The target is a PqqD family protein from Tistrella, or possibly one domain of it.

Target sequence: MTQPAPASSVLSPETLVRIRPGILTAEMDGETVLLDAESGAYSALGSTGSRIAALIAEPVSLGDLCRQLTGIYAVDSETCLADVTPFLEGLIGDGLVDVAG

Starting antibody Fv, numbered sequentially along each chain: VH: EVQLQESGPSLVKPSQTLSLTCSVTGDAVLLFGLSWIRKFPGNKLEYMGYISLLGLTLYHPSLKSRISITRDTSKNQYYLQLNSVTTEDTATYYCASHRKGVWGAGTTVTVSS VL: DIVLTQSPATLSVTPGDSVSLSCRASQSVGSYLHWYQQKSHESPRLLIKYASQSASGIPSRFSGSGSGTDFTLSINSVETEDFGMYFCQQAQGWPYTFGGGTKLEIK

Here is the predicted structure of the unmutated complex.
């Protein structure tokens, strides 16, 4: 089973991402929940996802996001980028995260 | 030489939660991404979702409201929960790791009254 | 979702024949298409990754070609051990999807 290629057509290390304005963020039962109240789209995030959601509350590049995450987790930047890209693409597809700029 | 093995109930009643465990054995103790895939009667395969090396999850949209993939790194185990099952969830369930190039042997789950 | 349509559904051949299995995507998947083999009572095995790259340990009689929407798995001189199911899977876009499979069976 293969993971998506890290160099997808829309996301690169320079790409800025952020939680889309208007998305509700709440703690529920120890999870972070992102919710678009208009569409009903939501995502329940565990500890790493919650950390990413906090870091992208304002626009941040994938490169800078991974630089911050590699200070916390024992992975290099290239591995981190490959790891977070499918997650962010999923949130973008749900309308919870924007490509900013 | 990493081995994956699924375990859990072979029979679950409709409306219950299906809970499966993927146990990792062998010489590798590093975290890796793990996928859950199921094969329906009739040989249809569905990629249910995965949990990444960093613990980020991605779920099939049709399952998103009732699926949870988690792990316990201290036990070298990954978990699948599927809530509110129906007979359409009858399938053989596999865990798989692309990075390690291995699939589990699969476990067949029947959802029936 | 990206739909993968495999044809034929069943292919009956004699050992020694050469065959081609088709996978067509509902929209371009570039080269992000993989082929799996699954024999009776076994787990799937990766044969071809990224449309044309042989996976480790796979016999040279298996080859893949295509890009975009039309893909082919070729088996040159089928052996008795090759009978079973063959699936394509795209990894271009989430959710990742599988084709319906082609059953390769002995004539």
């Amino acid at each position: 089973m293969t993971q998506p290629a890290p160099a997808s057509s829309v996301l690169s290390p320079e790409t800025l991402v952020r939680i889309r304005p208007g998305i509700l963020t709440a703690e529920m039962d120890g999870e972070t929940v992102l919710l678009d109240a208009e569409s009903g789209a939501y995502s329940a995030l565990g500890s790493t996802g919650s950390r990413i959601a906090a870091l992208i509350a304002e626009p941040v590049s994938l490169g800078d996001l991974c630089r911050q995450l590699t200070g916390i987790y024992a992975v290099d930047s290239e591995t981190c980028l490959a790891d977070v890209t499918p997650f962010l693409e999923g949130l973008i597809g749900d309308g919870l995260v924007d490509v900013a700029g | 030489e990493v081995q994956l093995q699924e375990s859990g109930p072979s029979l679950v009643k409709p409306s219950q939660t299906l809970s499966l465990t993927c146990s990792v054995t062998g010489d590798a103790v590093l975290l890796f991404g793990l996928s859950w895939i199921r094969k329906f009667p009739g040989n249809k395969l569905e990629y249910m979702g995965y949990i990444s090396l960093l613990g980020l999850t991605l779920y099939h949209p049709s399952l998103k409201s009732r699926i949870s993939i988690t792990r316990d790194t201290s036990k070298n185990q990954y978990y699948l929960q599927l809530n509110s099952v129906t007979t359409e969830d009858t399938a053989t369930y596999y865990c798989a790791s692309h990075r390690k190039g291995v699939w589990g042997a699969g476990t067949t789950v029947t959802v029936s009254s | 979702d990206i739909v993968l349509t495999q044809s034929p559904a069943t292919l009956s051949v004699t050992p020694g024949d050469s065959v081609s299995l088709s996978c067509r995507a509902s929209q371009s998947v570039g080269s992000y298409l993989h082929w799996y083999q699954q024999k009776s009572h076994e787990s799937p095995r990766l044969l071809i990754k990224y449309a044309s790259q042989s996976a480790s340990g796979i016999p040279s009689r298996f080859s893949g070609s295509g890009s975009g929407t039309d893909f082919t798995l070729s088996i040159n001189s089928v052996e008795t051990e090759d009978f079973g199911m063959y699936f394509c899977q795209q990894a271009q876009g989430w959710p990742y999807t599988f084709g319906g499979g082609t059953k390769l069976e002995i004539k």

All structures and effects described here are computed predictions, judged at the binding interface rather than measured.

Round 1 makes the light-chain substitution L:Q92->R, which is predicted to improve binding. Antibody residues carry H: or L:, and unprefixed residues belong to the target. In CDR-L3, the glutamine has no steady contact, while the arginine grazes P6 and A7 near the target's N-terminus. Its longer reach may help, though so light a touch is a thin explanation. This design becomes the parent, the one that further substitutions build on.

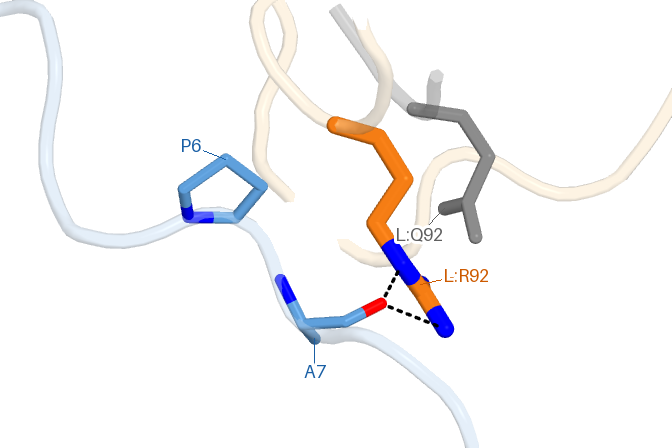
L:Q92->R beside P6 and A7, with the old side chain in gray, the new one in orange and target residues in blue. Throughout, dashed lines are the polar contacts of just the one model drawn; the text counts only contacts that most of the models share.

Round 2 combines H:L53->I, H:T57->R and H:H98->L, and comes out behind in the prediction. In the parent, the backbone of H:L53 hydrogen-bonds to D83, H:T57 brushes F87, and H:H98 in CDR-H3 hydrogen-bonds to T2 and rests against Q3. The variant cannot be placed reliably on the target, so the cause stays open and all three are dropped.

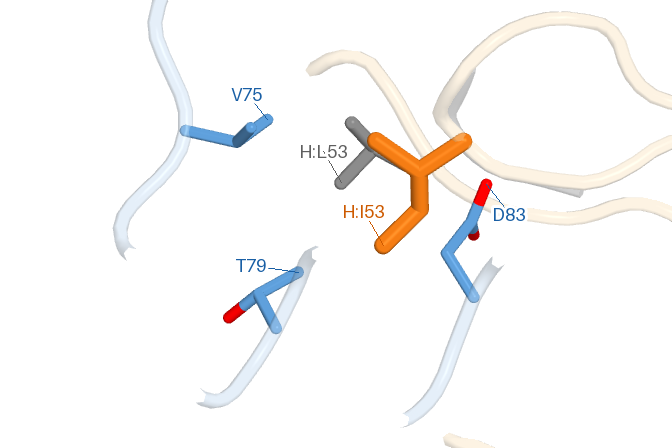
H:L53->I with the target's V75, T79 and D83.

In round 3, H:L54->E alone is predicted to bind far more weakly. This CDR-H2 leucine nestles against Y73, V75 and D83, while its backbone hydrogen-bonds to T48 and D83. Glutamate would put a negative charge on a partly greasy surface next to an aspartate, which probably explains why no dependable binding pose emerges. The leucine stays.

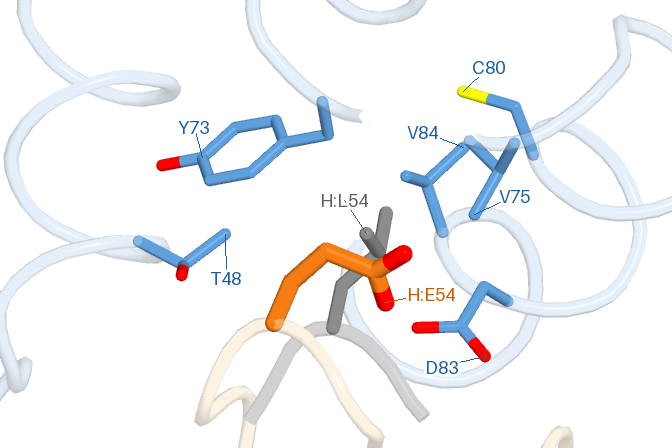
H:L54->E laid onto the parent's pose, among T48, Y73, V75, C80, D83 and V84.

Round 4 pairs H:S52->N with H:L58->V, and the predicted effect is strongly negative. Both sit in CDR-H2, where the serine hydrogen-bonds to D83 and the leucine leans on P86. Asparagine can also donate a hydrogen bond, but its extra length may spoil the geometry. With the variant's placement uncertain, neither substitution can be singled out, and neither is kept.

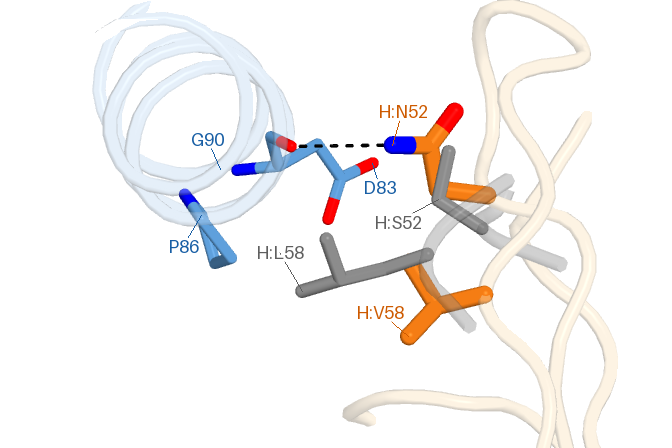
H:S52->N and H:L58->V with D83, P86 and G90.

Round 5 brings H:G33->R, L:A91->S and L:G93->I, and the design is predicted to bind much more tightly. In CDR-H1, the arginine just reaches A82 and P86, where glycine had no steady contact. In CDR-L3, L:S91 gives up the alanine's faint contact with P4 and P6, and position L:93 stays clear of the target. The pose shifts, and the unchanged H:F32 settles against T79 and A82. That added coverage of the target's helix may account for the gain, but no one substitution can claim it. All three enter the parent.

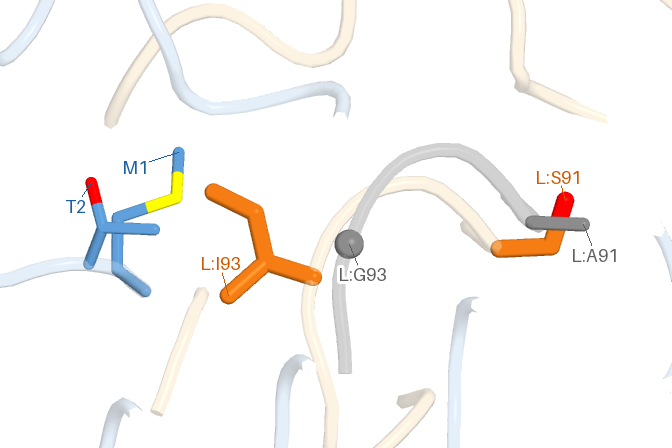
L:A91->S and L:G93->I with the target's M1 and T2.

In round 6, H:S52->P with H:L54->V is predicted to impair binding severely, and the model finds no convincing way to seat the variant. Proline lacks the hydroxyl that bonds to D83, and valine has less reach than leucine toward Y73 and V75. Either loss could matter, and the parent stands.

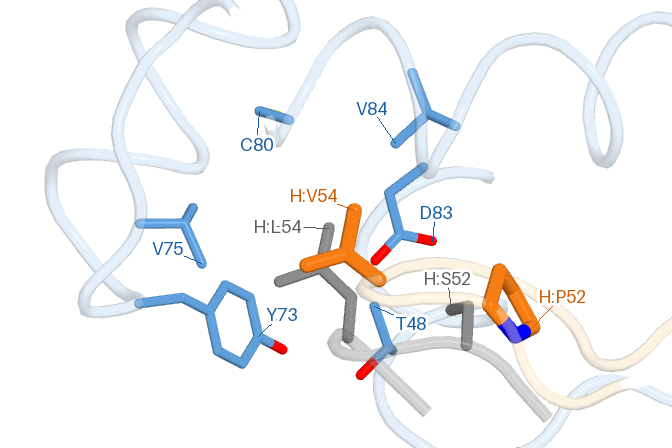
H:S52->P and H:L54->V laid onto the parent's pose, near T48, Y73, V75, C80, D83 and V84.

Round 7 puts H:S52->P together with H:L53->I and comes out far behind in the prediction. The proline lies against D83 without the serine's hydrogen bond. The isoleucine keeps the backbone bond to D83 but touches T79 instead of V75. As the pose moves, H:R33 gains a salt bridge to D83 and H:L54 reaches C80, while H:F32 leaves T79 and A82. The new contacts apparently cannot replace what is lost, with the serine's bond a likely part of the cost. The pair is discarded.

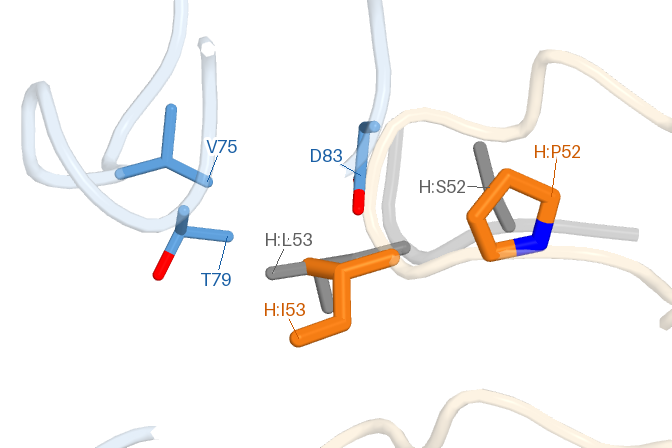
H:S52->P and H:L53->I beside V75, T79 and D83.

Round 8 tries L:Y32->N in CDR-L1 and L:P95->L in CDR-L3, which together are predicted to be helpful. Neither position holds a steady target contact before or after. The pose adjusts, however, and H:L58 now meets F87 as well as P86. The benefit may be indirect, with reshaped light-chain loops letting the heavy chain sit better. Both are carried forward.

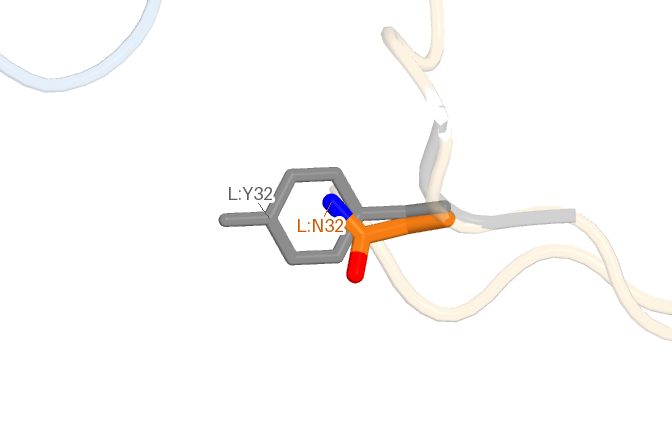
L:Y32->N, with no target residue close enough to be drawn.

Round 9 changes one CDR-L3 residue, L:Y96->V, and is predicted to be harmful. The tyrosine skims P86, whereas the valine contacts M1 in a shifted pose. H:H98 picks up Q3, L:Y36 hydrogen-bonds to the backbone of M1, and H:L54 touches C80, but H:F32 loses D83. Contacts with a probably flexible N-terminus may be poor compensation for a disturbed fit on the helix. The tyrosine is retained.

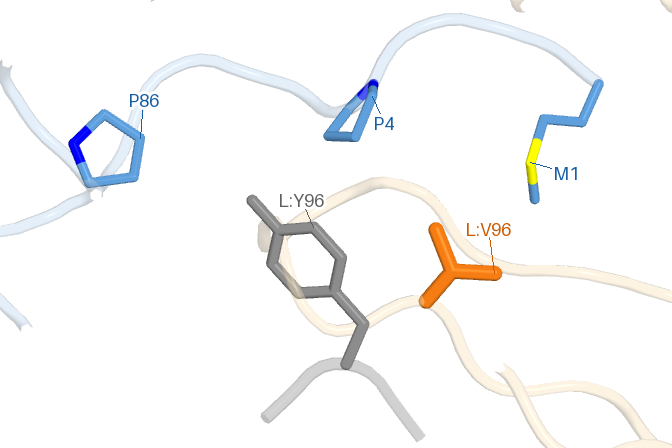
L:Y96->V with M1, P4 and P86.

For round 10, H:A28->S, H:L53->V and H:H98->L leave predicted binding about unchanged. Positions H:28 and H:98 have no steady target contact in either design. The valine swaps V75 for T79 and preserves the backbone bond to D83, which needs no particular side chain. H:F32 loses T79, A82 and D83, while H:S52 and H:L56 close up against D83 and H:L54 meets C80. These changes seem to cancel, and the parent is kept.

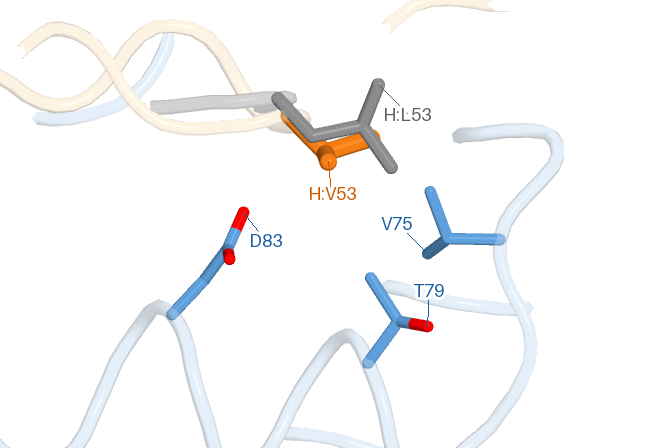
H:L53->V next to V75, T79 and D83.

With H:L56->F, H:L58->I and L:S28->R, round 11 is predicted to bind far more weakly. In the parent, H:L56 fits among T48, I52, V84 and F87, H:L58 covers P86 and F87, and L:S28 in CDR-L1 grazes P6. A rigid phenyl ring may be too bulky for the hydrophobic pocket around H:L56. That remains a guess, since the variant has no trustworthy pose and three things change at once. None is adopted.

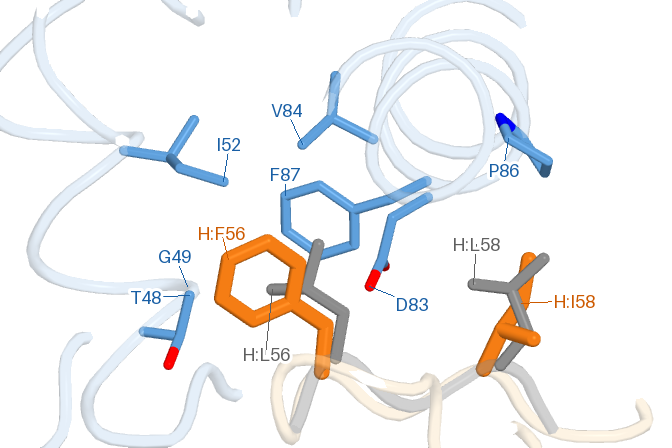
H:L56->F and H:L58->I laid onto the parent's pose, with T48, G49, I52, D83, V84, P86 and F87.

Round 12 joins H:L53->V to H:L58->G and is predicted to be harmless, though no gain. Valine again trades V75 for T79 while holding the backbone bond to D83. Glycine gives up P86 and F87, but H:Y50 steps in, resting on P86 and hydrogen-bonding to the backbone of F87. H:R33 bonds to the backbone of A82, and H:F32 loses its hold on the helix. The side chain at H:58 thus looks dispensable when a neighbor covers the same surface. The parent carries on unchanged.

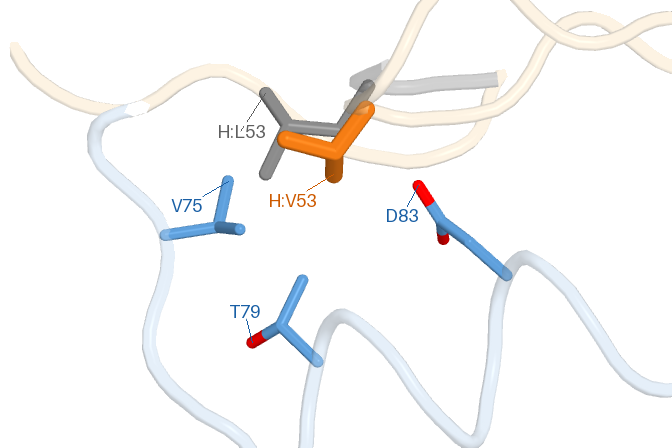
H:L53->V shown against V75, T79 and D83.

Round 13 introduces H:S52->I, L:S28->W and L:R92->Y, and the predicted effect is a large loss, with no well-defined complex. Isoleucine cannot supply the side-chain hydrogen bond to D83. The two aromatics replace residues that only brush the target, L:S28 at P6 and L:R92 now at S8 and S9. Losing H:S52 is the common thread with rounds 4, 6 and 7, although it never changes alone. The set is rejected.

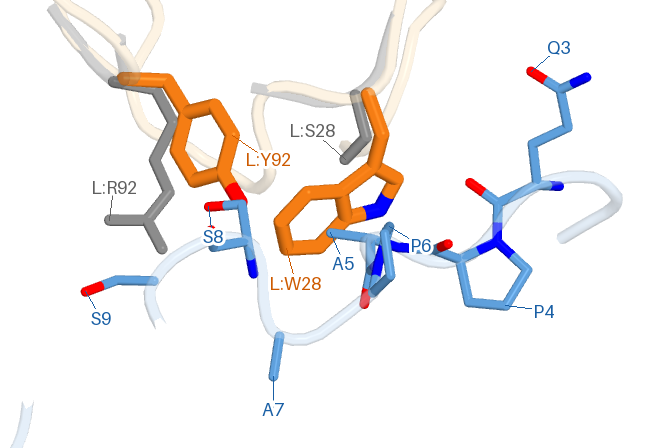
L:S28->W and L:R92->Y laid onto the parent's pose, alongside Q3, P4, A5, P6, A7, S8 and S9.

In round 14, H:F32->Y, H:L56->P and H:L58->P are predicted to impair binding heavily. The tyrosine adds a hydroxyl to a ring that lies against T79, A82 and D83. The prolines replace the leucines covering the hydrophobic patch around F87, and they also restrict the backbone and remove its amide hydrogens. A distorted CDR-H2 is plausible, but the pose is too uncertain to tell. The parent remains.

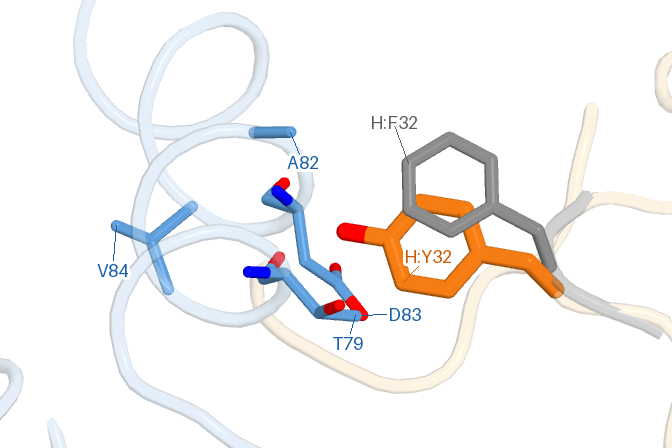
H:F32->Y laid onto the parent's pose, near T79, A82, D83 and V84.

Round 15 combines H:A28->S in CDR-H1 with H:K100->L in CDR-H3, and falls far behind in the prediction. Neither position steadily touches the target, before or after. H:F32 loses T79, A82 and D83, but it also does so in rounds 10 and 12 at no net cost, so the contacts do not fully explain the drop. Because H:A28->S is tolerated in round 10, suspicion leans toward H:K100->L. Neither is kept.

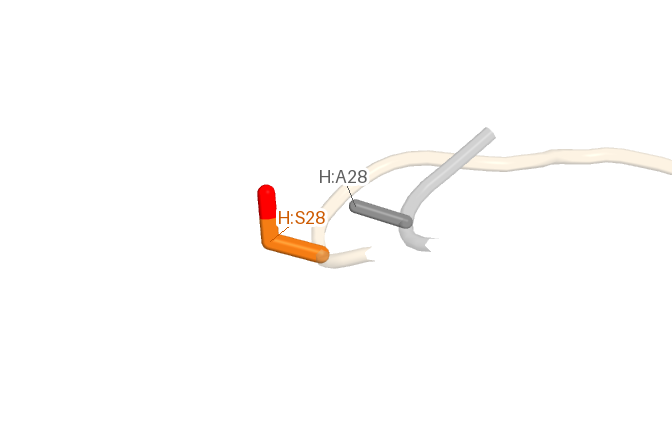
H:A28->S, with no target residue near enough to be drawn.

The best design overall is the one from round 8, carrying H:G33->R, L:Y32->N, L:A91->S, L:Q92->R, L:G93->I and L:P95->L. It has a confidently modelled interface and is predicted to bind much more tightly than the starting antibody.

Final sequence: VH: EVQLQESGPSLVKPSQTLSLTCSVTGDAVLLFRLSWIRKFPGNKLEYMGYISLLGLTLYHPSLKSRISITRDTSKNQYYLQLNSVTTEDTATYYCASHRKGVWGAGTTVTVSS VL: DIVLTQSPATLSVTPGDSVSLSCRASQSVGSNLHWYQQKSHESPRLLIKYASQSASGIPSRFSGSGSGTDFTLSINSVETEDFGMYFCQQSRIWLYTFGGGTKLEIK

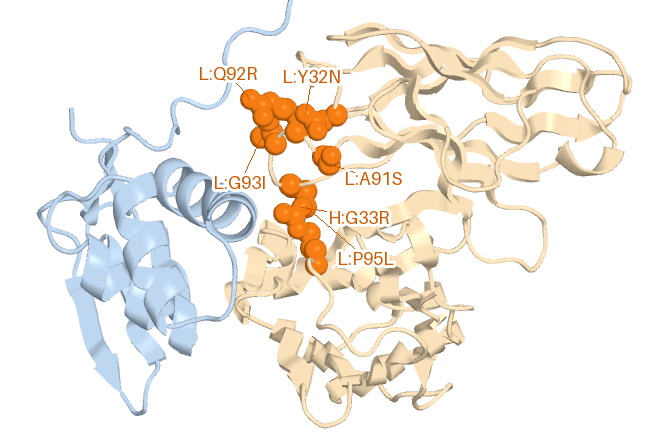
The final complex, with the target in pale blue, the antibody in pale orange and side chains that differ from the start as orange spheres.

Against this target, the predictions favor a heavy-chain grip on the helix running through T79 to F87, centered on D83. That aspartate takes hydrogen bonds from a small hydroxyl side chain at H:52 and from the backbone of H:53 and H:54. Around it, leucine suits H:54, against Y73 and V75, and H:56, among T48, I52, V84 and F87. Framework residue H:K64 adds a salt bridge to D94 and a hydrogen bond to the backbone of Y42, though its importance is untested.

The edges look more forgiving. H:F32 and H:L58 add nonpolar coverage of the helix that neighbors can make up for, and H:53 accepts valine in the combinations tried. The predicted gains all come from positions with little or no direct contact, several apparently by reseating the heavy chain, so such positions are worth exploring with the core left intact.

The predictions argue most directly against a negative charge at H:54 and against shrinking L:Y96 to valine. With less certainty, since these changes come in groups, they also discourage replacing H:S52, putting a bulky ring at H:56, adding prolines to CDR-H2 and swapping H:K100 for leucine.